Side-chain replacements in a minibinder against a Streptomyces AbiEi antitoxin

A phenylalanine on a helix, with leucine and valine beside it and arginines around it, marks this site on a type IV toxin-antitoxin system AbiEi family antitoxin domain-containing protein from Streptomyces. All structures and binding effects described here are predicted by a model, and none has been measured in an experiment.

Target sequence: MARVLTILWAEPERLWRSREIAVLLGDVTLVATFRQLARWTERGKIERVRTGRYAAIAQIPNPLRDQRKR

Starting minibinder, 80 residues: SSAAKKASKKAAALDKELEVLLSEFMDLVDEFEENGAKGNIKKEMERLFKAMEKIFKKDKDLGKDFKDLAKDWKALIKAA

The binder faces the site with its first and third helices, covering the target's Leu30, Val31 and Phe34. Residues belong to the binder unless identified as the target's. Each mutant is built on and compared with the current lead, which at first is the starting design.

Q: What does Asp30Asn/Leu76Phe do?

A: Predicted binding is essentially unchanged, and the starting design stays. On the first helix, Asn30 trades a salt bridge with target Arg53 for a hydrogen bond. On the third, Leu76 only grazes target Thr51, and Phe76 finds no lasting contact. Met26 gains packing against that threonine, so small losses and gains may cancel.

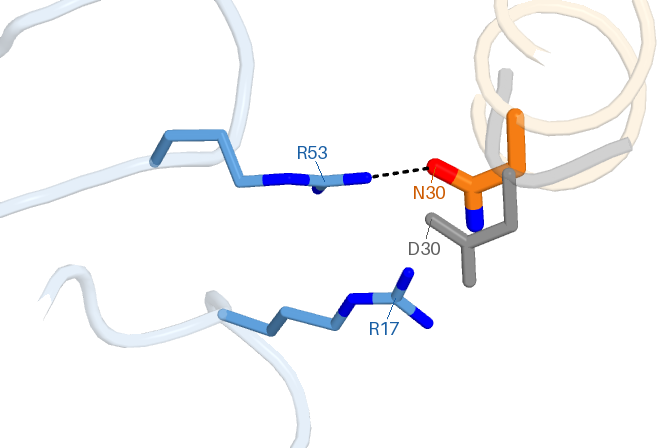
Asp30Asn near target Arg17 and Arg53, with the old side chain gray, the new one orange and target residues blue. These views use one predicted model apiece and draw its polar contacts as dashes; only those that persist from model to model count as bonds in the text.

Q: How does Ser23Gln/Trp73Phe fare?

A: Predicted binding is improved, and this mutant becomes the current lead. On the first helix, Gln23 gives up serine's side-chain hydrogen bond to target Arg19, keeps the backbone one and reaches target Leu30. On the third, Phe73 settles against target Thr51, which the bulkier tryptophan only brushed. Glu19 loses its packing on target Val31. A closer fit may explain the gain, but neither replacement can be credited alone.

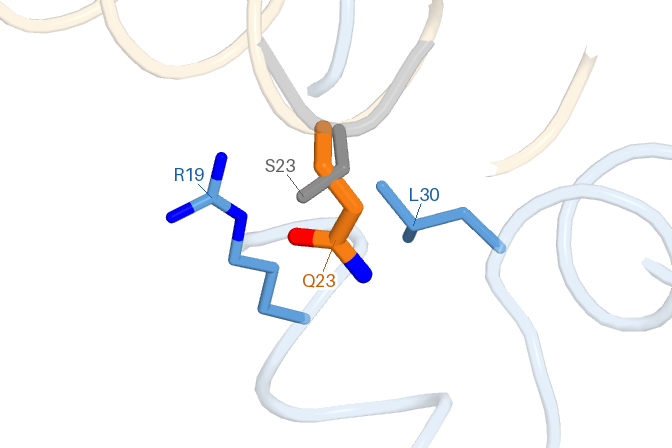
Ser23Gln beside target Arg19 and Leu30.

Q: What comes of Lys5Pro/Gln23His?

A: Predicted binding stays about the same, so neither replacement is kept. Position 5, early in the first helix, has no stable contact with the target either way. His23 still lies against target Leu30, and its lost backbone hydrogen bond to target Arg19 may be offset by a new salt bridge from Asp30 to that arginine.

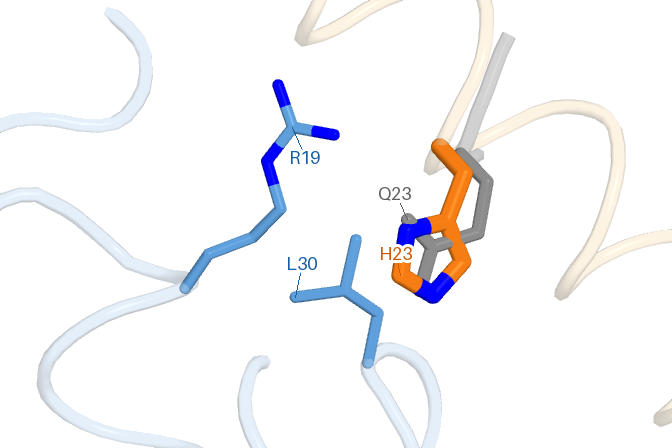
Gln23His beside target Arg19 and Leu30.

Q: What is the effect of Leu22Ala?

A: It is expected to hurt greatly and is set aside. From the first helix, Leu22 spans the target's Leu30, Val31 and Phe34, whereas alanine scarcely reaches the first of them. Glu19 regains contact with target Val31, but this nonpolar patch appears to need leucine's reach and shape.

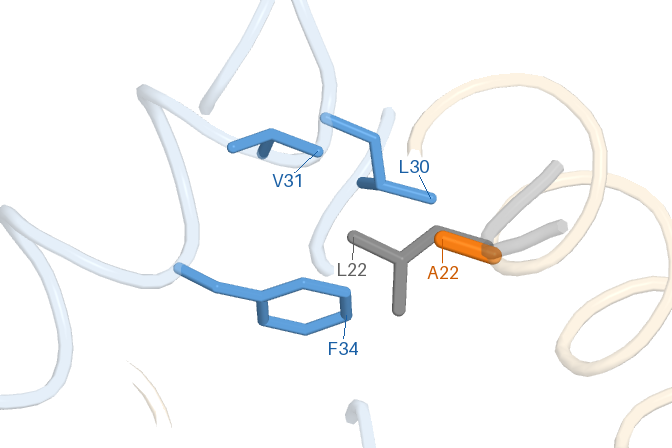
Leu22Ala facing target Leu30, Val31 and Phe34.

Q: What happens with Leu62Asn/Asp72Gln?

A: Predicted binding is sharply reduced, and the current lead stands. In the lead's third helix, Leu62 lightly touches target Val31 and Arg35, and Asp72 forms a salt bridge with target Arg48. The mutant cannot be placed reliably on the target. Losing a nonpolar side chain, a negative charge or both could be responsible.

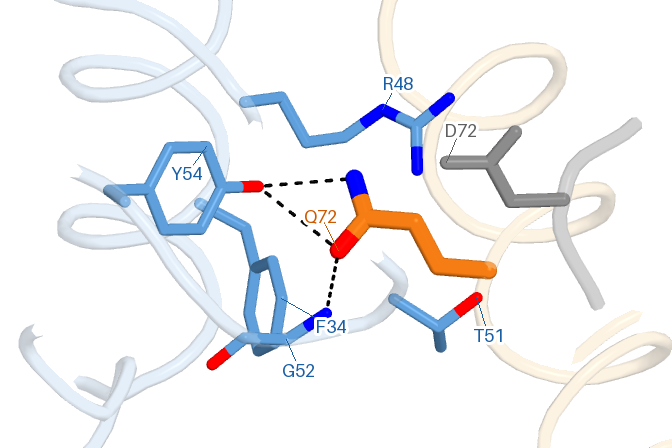
Asp72Gln among target Phe34, Arg48, Thr51 and Tyr54.

Q: How does Leu18Ala compare?

A: Predicted binding is greatly reduced, so leucine stays. Leu18, on the first helix, rests against target Val31, and with alanine no dependable bound arrangement emerges. A methyl group is probably too short to cover the valine.

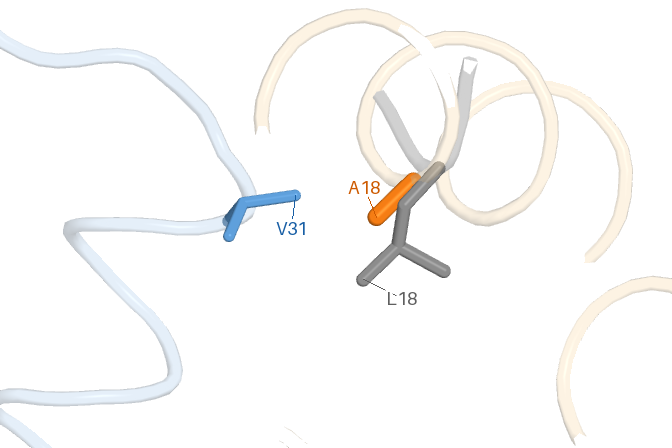
Leu18Ala next to target Val31.

Q: What about Phe66Arg?

A: This replacement is expected to hurt badly and is dropped. Phe66 extends from the third helix onto target Val31 and Phe34. The mutant's position on the target is uncertain, but arginine would bring a charge onto a nonpolar patch, close to the target's own positive Arg35.

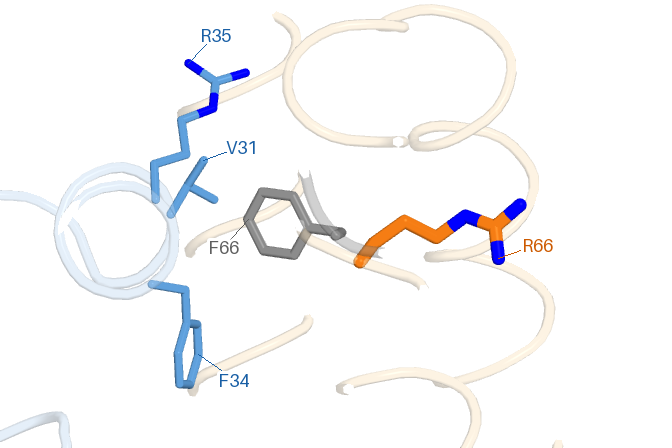
Phe66Arg with target Val31, Phe34 and Arg35.

Q: What does Leu69Asp do?

A: It is expected to help, and it joins Gln23 and Phe73 in the current lead. Leu69, on the third helix, lies against target Phe34. Aspartate keeps that contact and adds a salt bridge to target Arg48 and a hydrogen bond to target Tyr54, so it seems to suit the border between nonpolar and polar surface. Elsewhere, Glu19 and Phe66 gain packing on target Val31 and Arg35 respectively, and target Arg19 gains a salt bridge from Asp30 while losing its backbone hydrogen bond with Gln23.

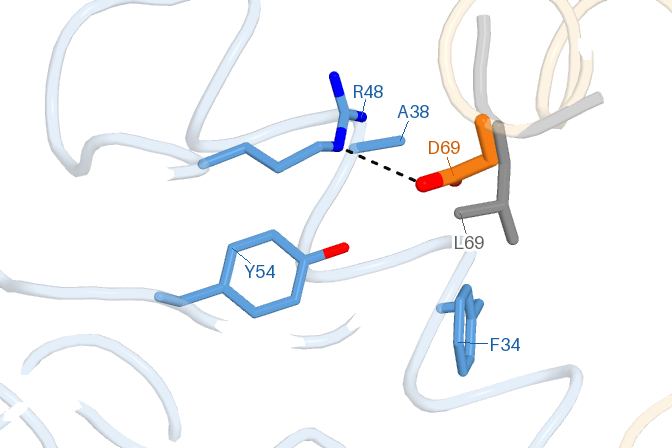
Leu69Asp among target Phe34, Ala38, Arg48 and Tyr54.

Q: What follows from Asp68Gly?

A: Predicted binding is strongly reduced, and Asp68 is retained. Either residue at this third-helix position only skims target Arg48, so direct contact does not explain the result. Glycine may loosen the helix, which would fit Asp69 losing its hydrogen bond to target Tyr54, and Val29 and Phe66 slipping off target Thr51 and Arg35.

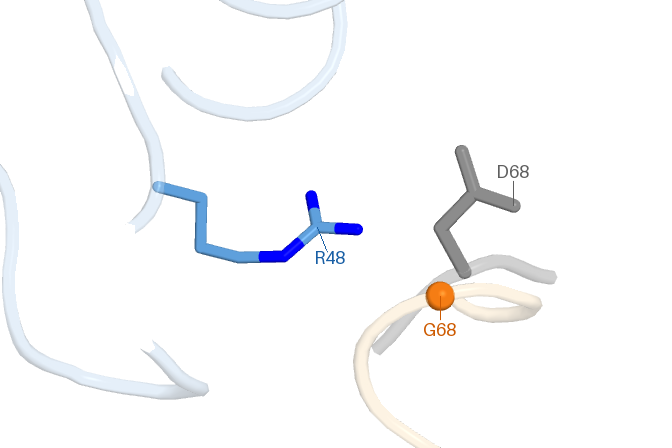
Asp68Gly near target Arg48.

Q: How does Glu33Asp/Asp68Thr turn out?

A: The pair is expected to hurt greatly and is not carried forward. Asp33, on the first helix, preserves the salt bridges to target Arg50 and Arg53, and Thr68 makes fuller contact with target Arg48. Yet the contacts lost with Gly68 disappear again. Threonine is also a poor helix former, which casts suspicion on position 68, though this pair cannot settle the matter.

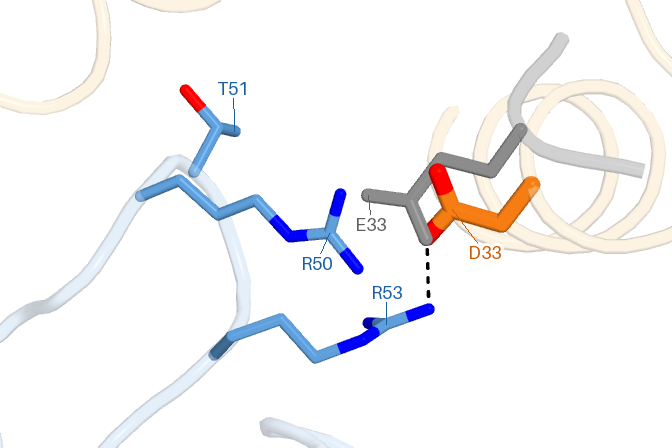
Glu33Asp with target Arg50, Thr51 and Arg53.

Q: What is the result of Met26Glu/Asp69Asn?

A: Predicted binding is much reduced, and both replacements are discarded. Met26, on the first helix, lies against target Phe34 and has a backbone hydrogen bond with target Arg19, while glutamate makes only glancing contacts. Asn69 stays on target Phe34 but exchanges its bonds to target Arg48 and Tyr54 for a hydrogen bond to target Thr51. New polar contacts elsewhere, including a salt bridge from Asp15 to target Arg35, apparently fail to make up for the lost packing and charge.

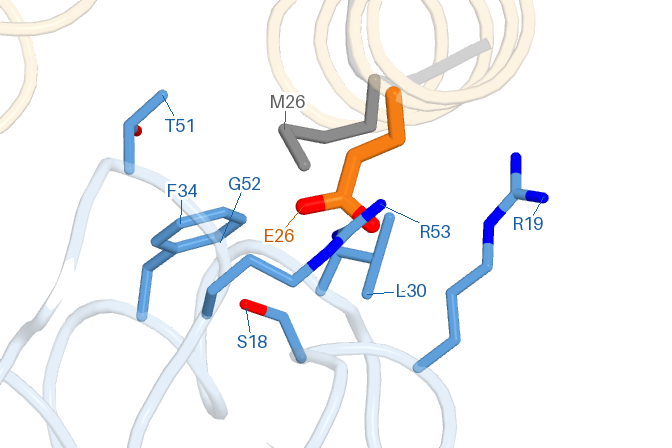
Met26Glu amid target residues including Arg19, Leu30, Phe34 and Arg53.

Q: What happens with Val29Leu?

A: It is expected to hurt severely, so valine remains. Val29, on the first helix, sits against target Thr51, but the larger leucine holds no steady contact. Asp69 and Asp72 engage that threonine instead, while Asp69 loses target Tyr54 and Phe73 loses target Phe34. The changed shape probably shifts how the helices sit.

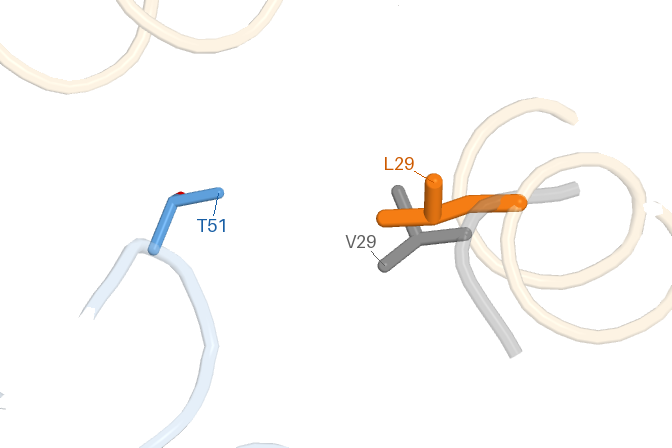
Val29Leu beside target Thr51.

Q: How does Glu33Arg fare?

A: Predicted binding is sharply reduced, and the current lead is kept. Glutamate's salt bridges to target Arg50 and Arg53 give way to a positive charge close to both. Arg33 does lean on target Arg50 and hydrogen-bond to the backbone of target Thr51, but repulsion likely outweighs these contacts.

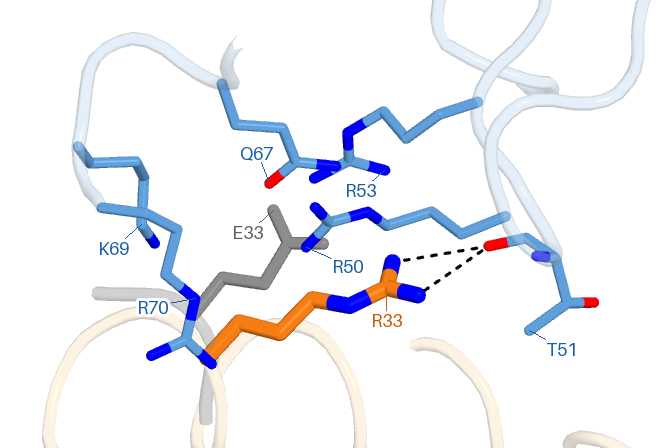
Glu33Arg with target residues including Arg50, Thr51 and Arg53.

Q: What comes of Leu22Ile?

A: Predicted binding is greatly reduced, and the replacement is rejected. Where leucine covers target Leu30, Val31 and Phe34, isoleucine yields no trustworthy complex. The two are equal in size, but isoleucine branches next to the backbone, which suggests that shape matters here as well as nonpolar bulk.

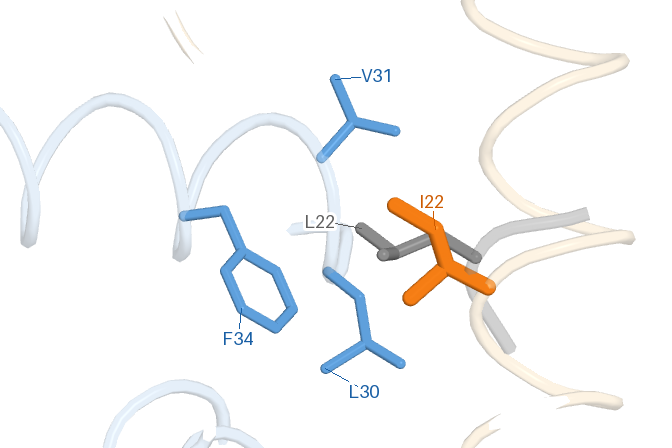
Leu22Ile facing target Leu30, Val31 and Phe34.

Q: What does Glu33Asp do on its own?

A: It leaves predicted binding about unchanged, and the current lead keeps Glu33. The shorter acid still pairs with target Arg50 and Arg53, so charge seems to count for more than length. This points to Asp68Thr, alone or in combination, as the source of the earlier pair's loss.

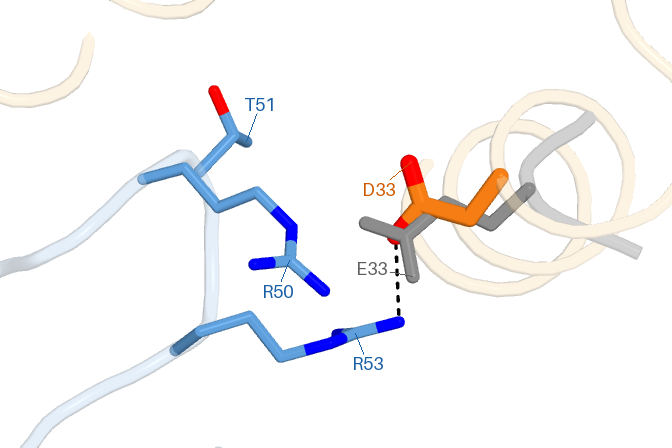
Glu33Asp near target Arg50, Thr51 and Arg53.

Q: How does Leu22Val/Leu76Phe compare?

A: This mutant is expected to hurt badly and is set aside. Val22 touches target Phe34 but no longer reaches target Leu30 or Val31. Phe76 loses the contact that Leu76 makes with target Thr51 in the current lead. The other results at position 22 make valine the likelier cause, though it is not tested alone.

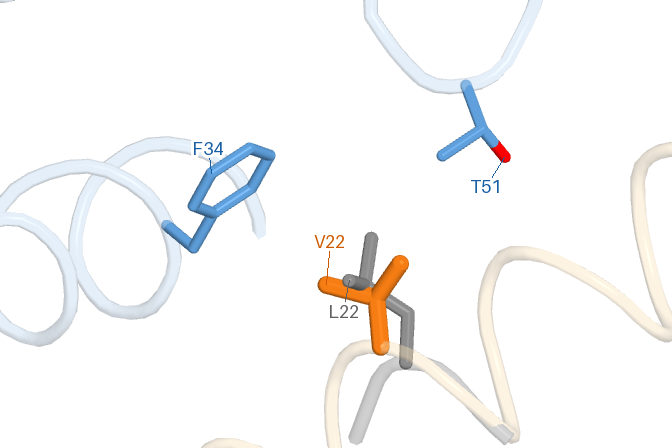
Leu22Val with target Phe34 and Thr51, the old binder overlaid on the new pose.

Q: What is the effect of Glu19Trp?

A: Predicted binding is strongly reduced, so Glu19 stays. From the first helix, it nestles against target Thr29, Leu30 and Val31 and hydrogen-bonds to the backbone of the latter two. The mutant has no reliable placement. Tryptophan cannot accept those bonds as a carboxylate does, and it may also be too bulky.

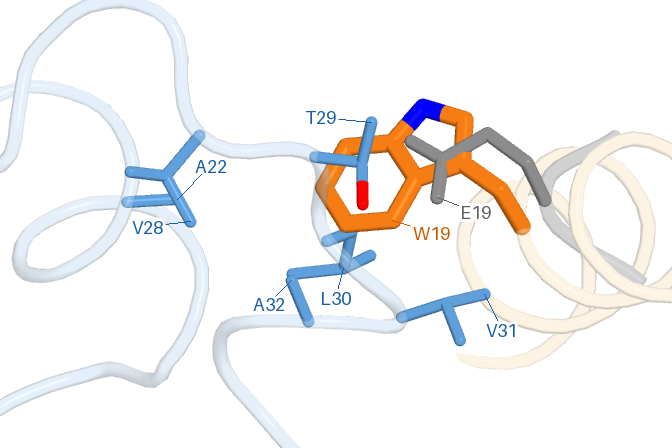
Glu19Trp near target Thr29, Leu30 and Val31, the mutant overlaid on the earlier design's pose.

Q: What about Val29Ser/Phe73Ala?

A: Together they are expected to hurt greatly, and neither is adopted. Ser29 loses valine's contact with target Thr51. Ala73 has a backbone hydrogen bond to that threonine but lacks the ring that covered both it and target Phe34, and Leu76 loses its packing too. Reduced nonpolar coverage is a plausible cause, with each replacement's share unknown.

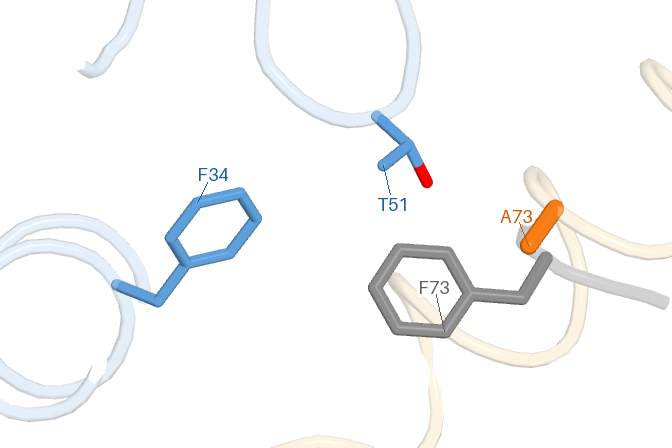
Phe73Ala beside target Phe34 and Thr51.

The best design overall carries Ser23Gln/Leu69Asp/Trp73Phe. Its predicted binding is greatly improved over the start, and its interface is modelled with confidence.

Final sequence: SSAAKKASKKAAALDKELEVLLQEFMDLVDEFEENGAKGNIKKEMERLFKAMEKIFKKDKDLGKDFKDDAKDFKALIKAA

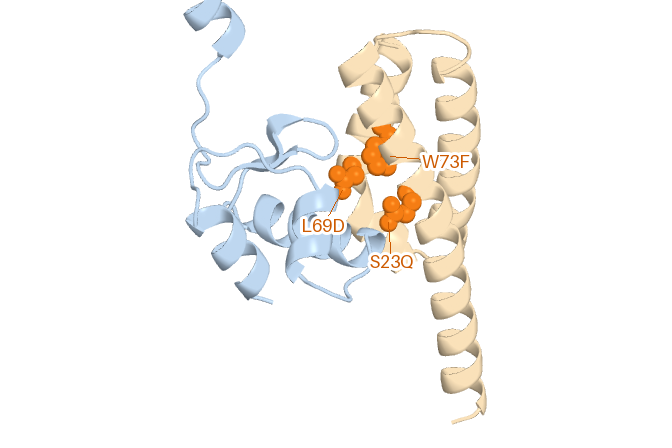
The final complex, with the target pale blue, the binder pale orange and the side chains of Ser23Gln/Leu69Asp/Trp73Phe as orange spheres.

The predictions favor a closely fitted nonpolar center, with Leu18, Leu22, Met26 and Phe66 covering the target's Leu30, Val31 and Phe34, and Val29 and Phe73 against target Thr51. Gln23 adds contact with target Leu30, and histidine appears tolerated there. Around this center they favor acids: Glu19 for the target backbone, Asp69 for target Arg48 and Tyr54, and either glutamate or aspartate at position 33 for target Arg50 and Arg53. Asp27, Asp30, Asp65 and Asp72 also pair with target arginines, though their separate contributions are untested.

The predictions argue against shortening Leu18, reshaping Leu22 or Val29, and putting arginine at 33 or 66 or a bulky ring at 19. They also disfavor glycine, and probably threonine, at position 68, even though the aspartate there hardly meets the target.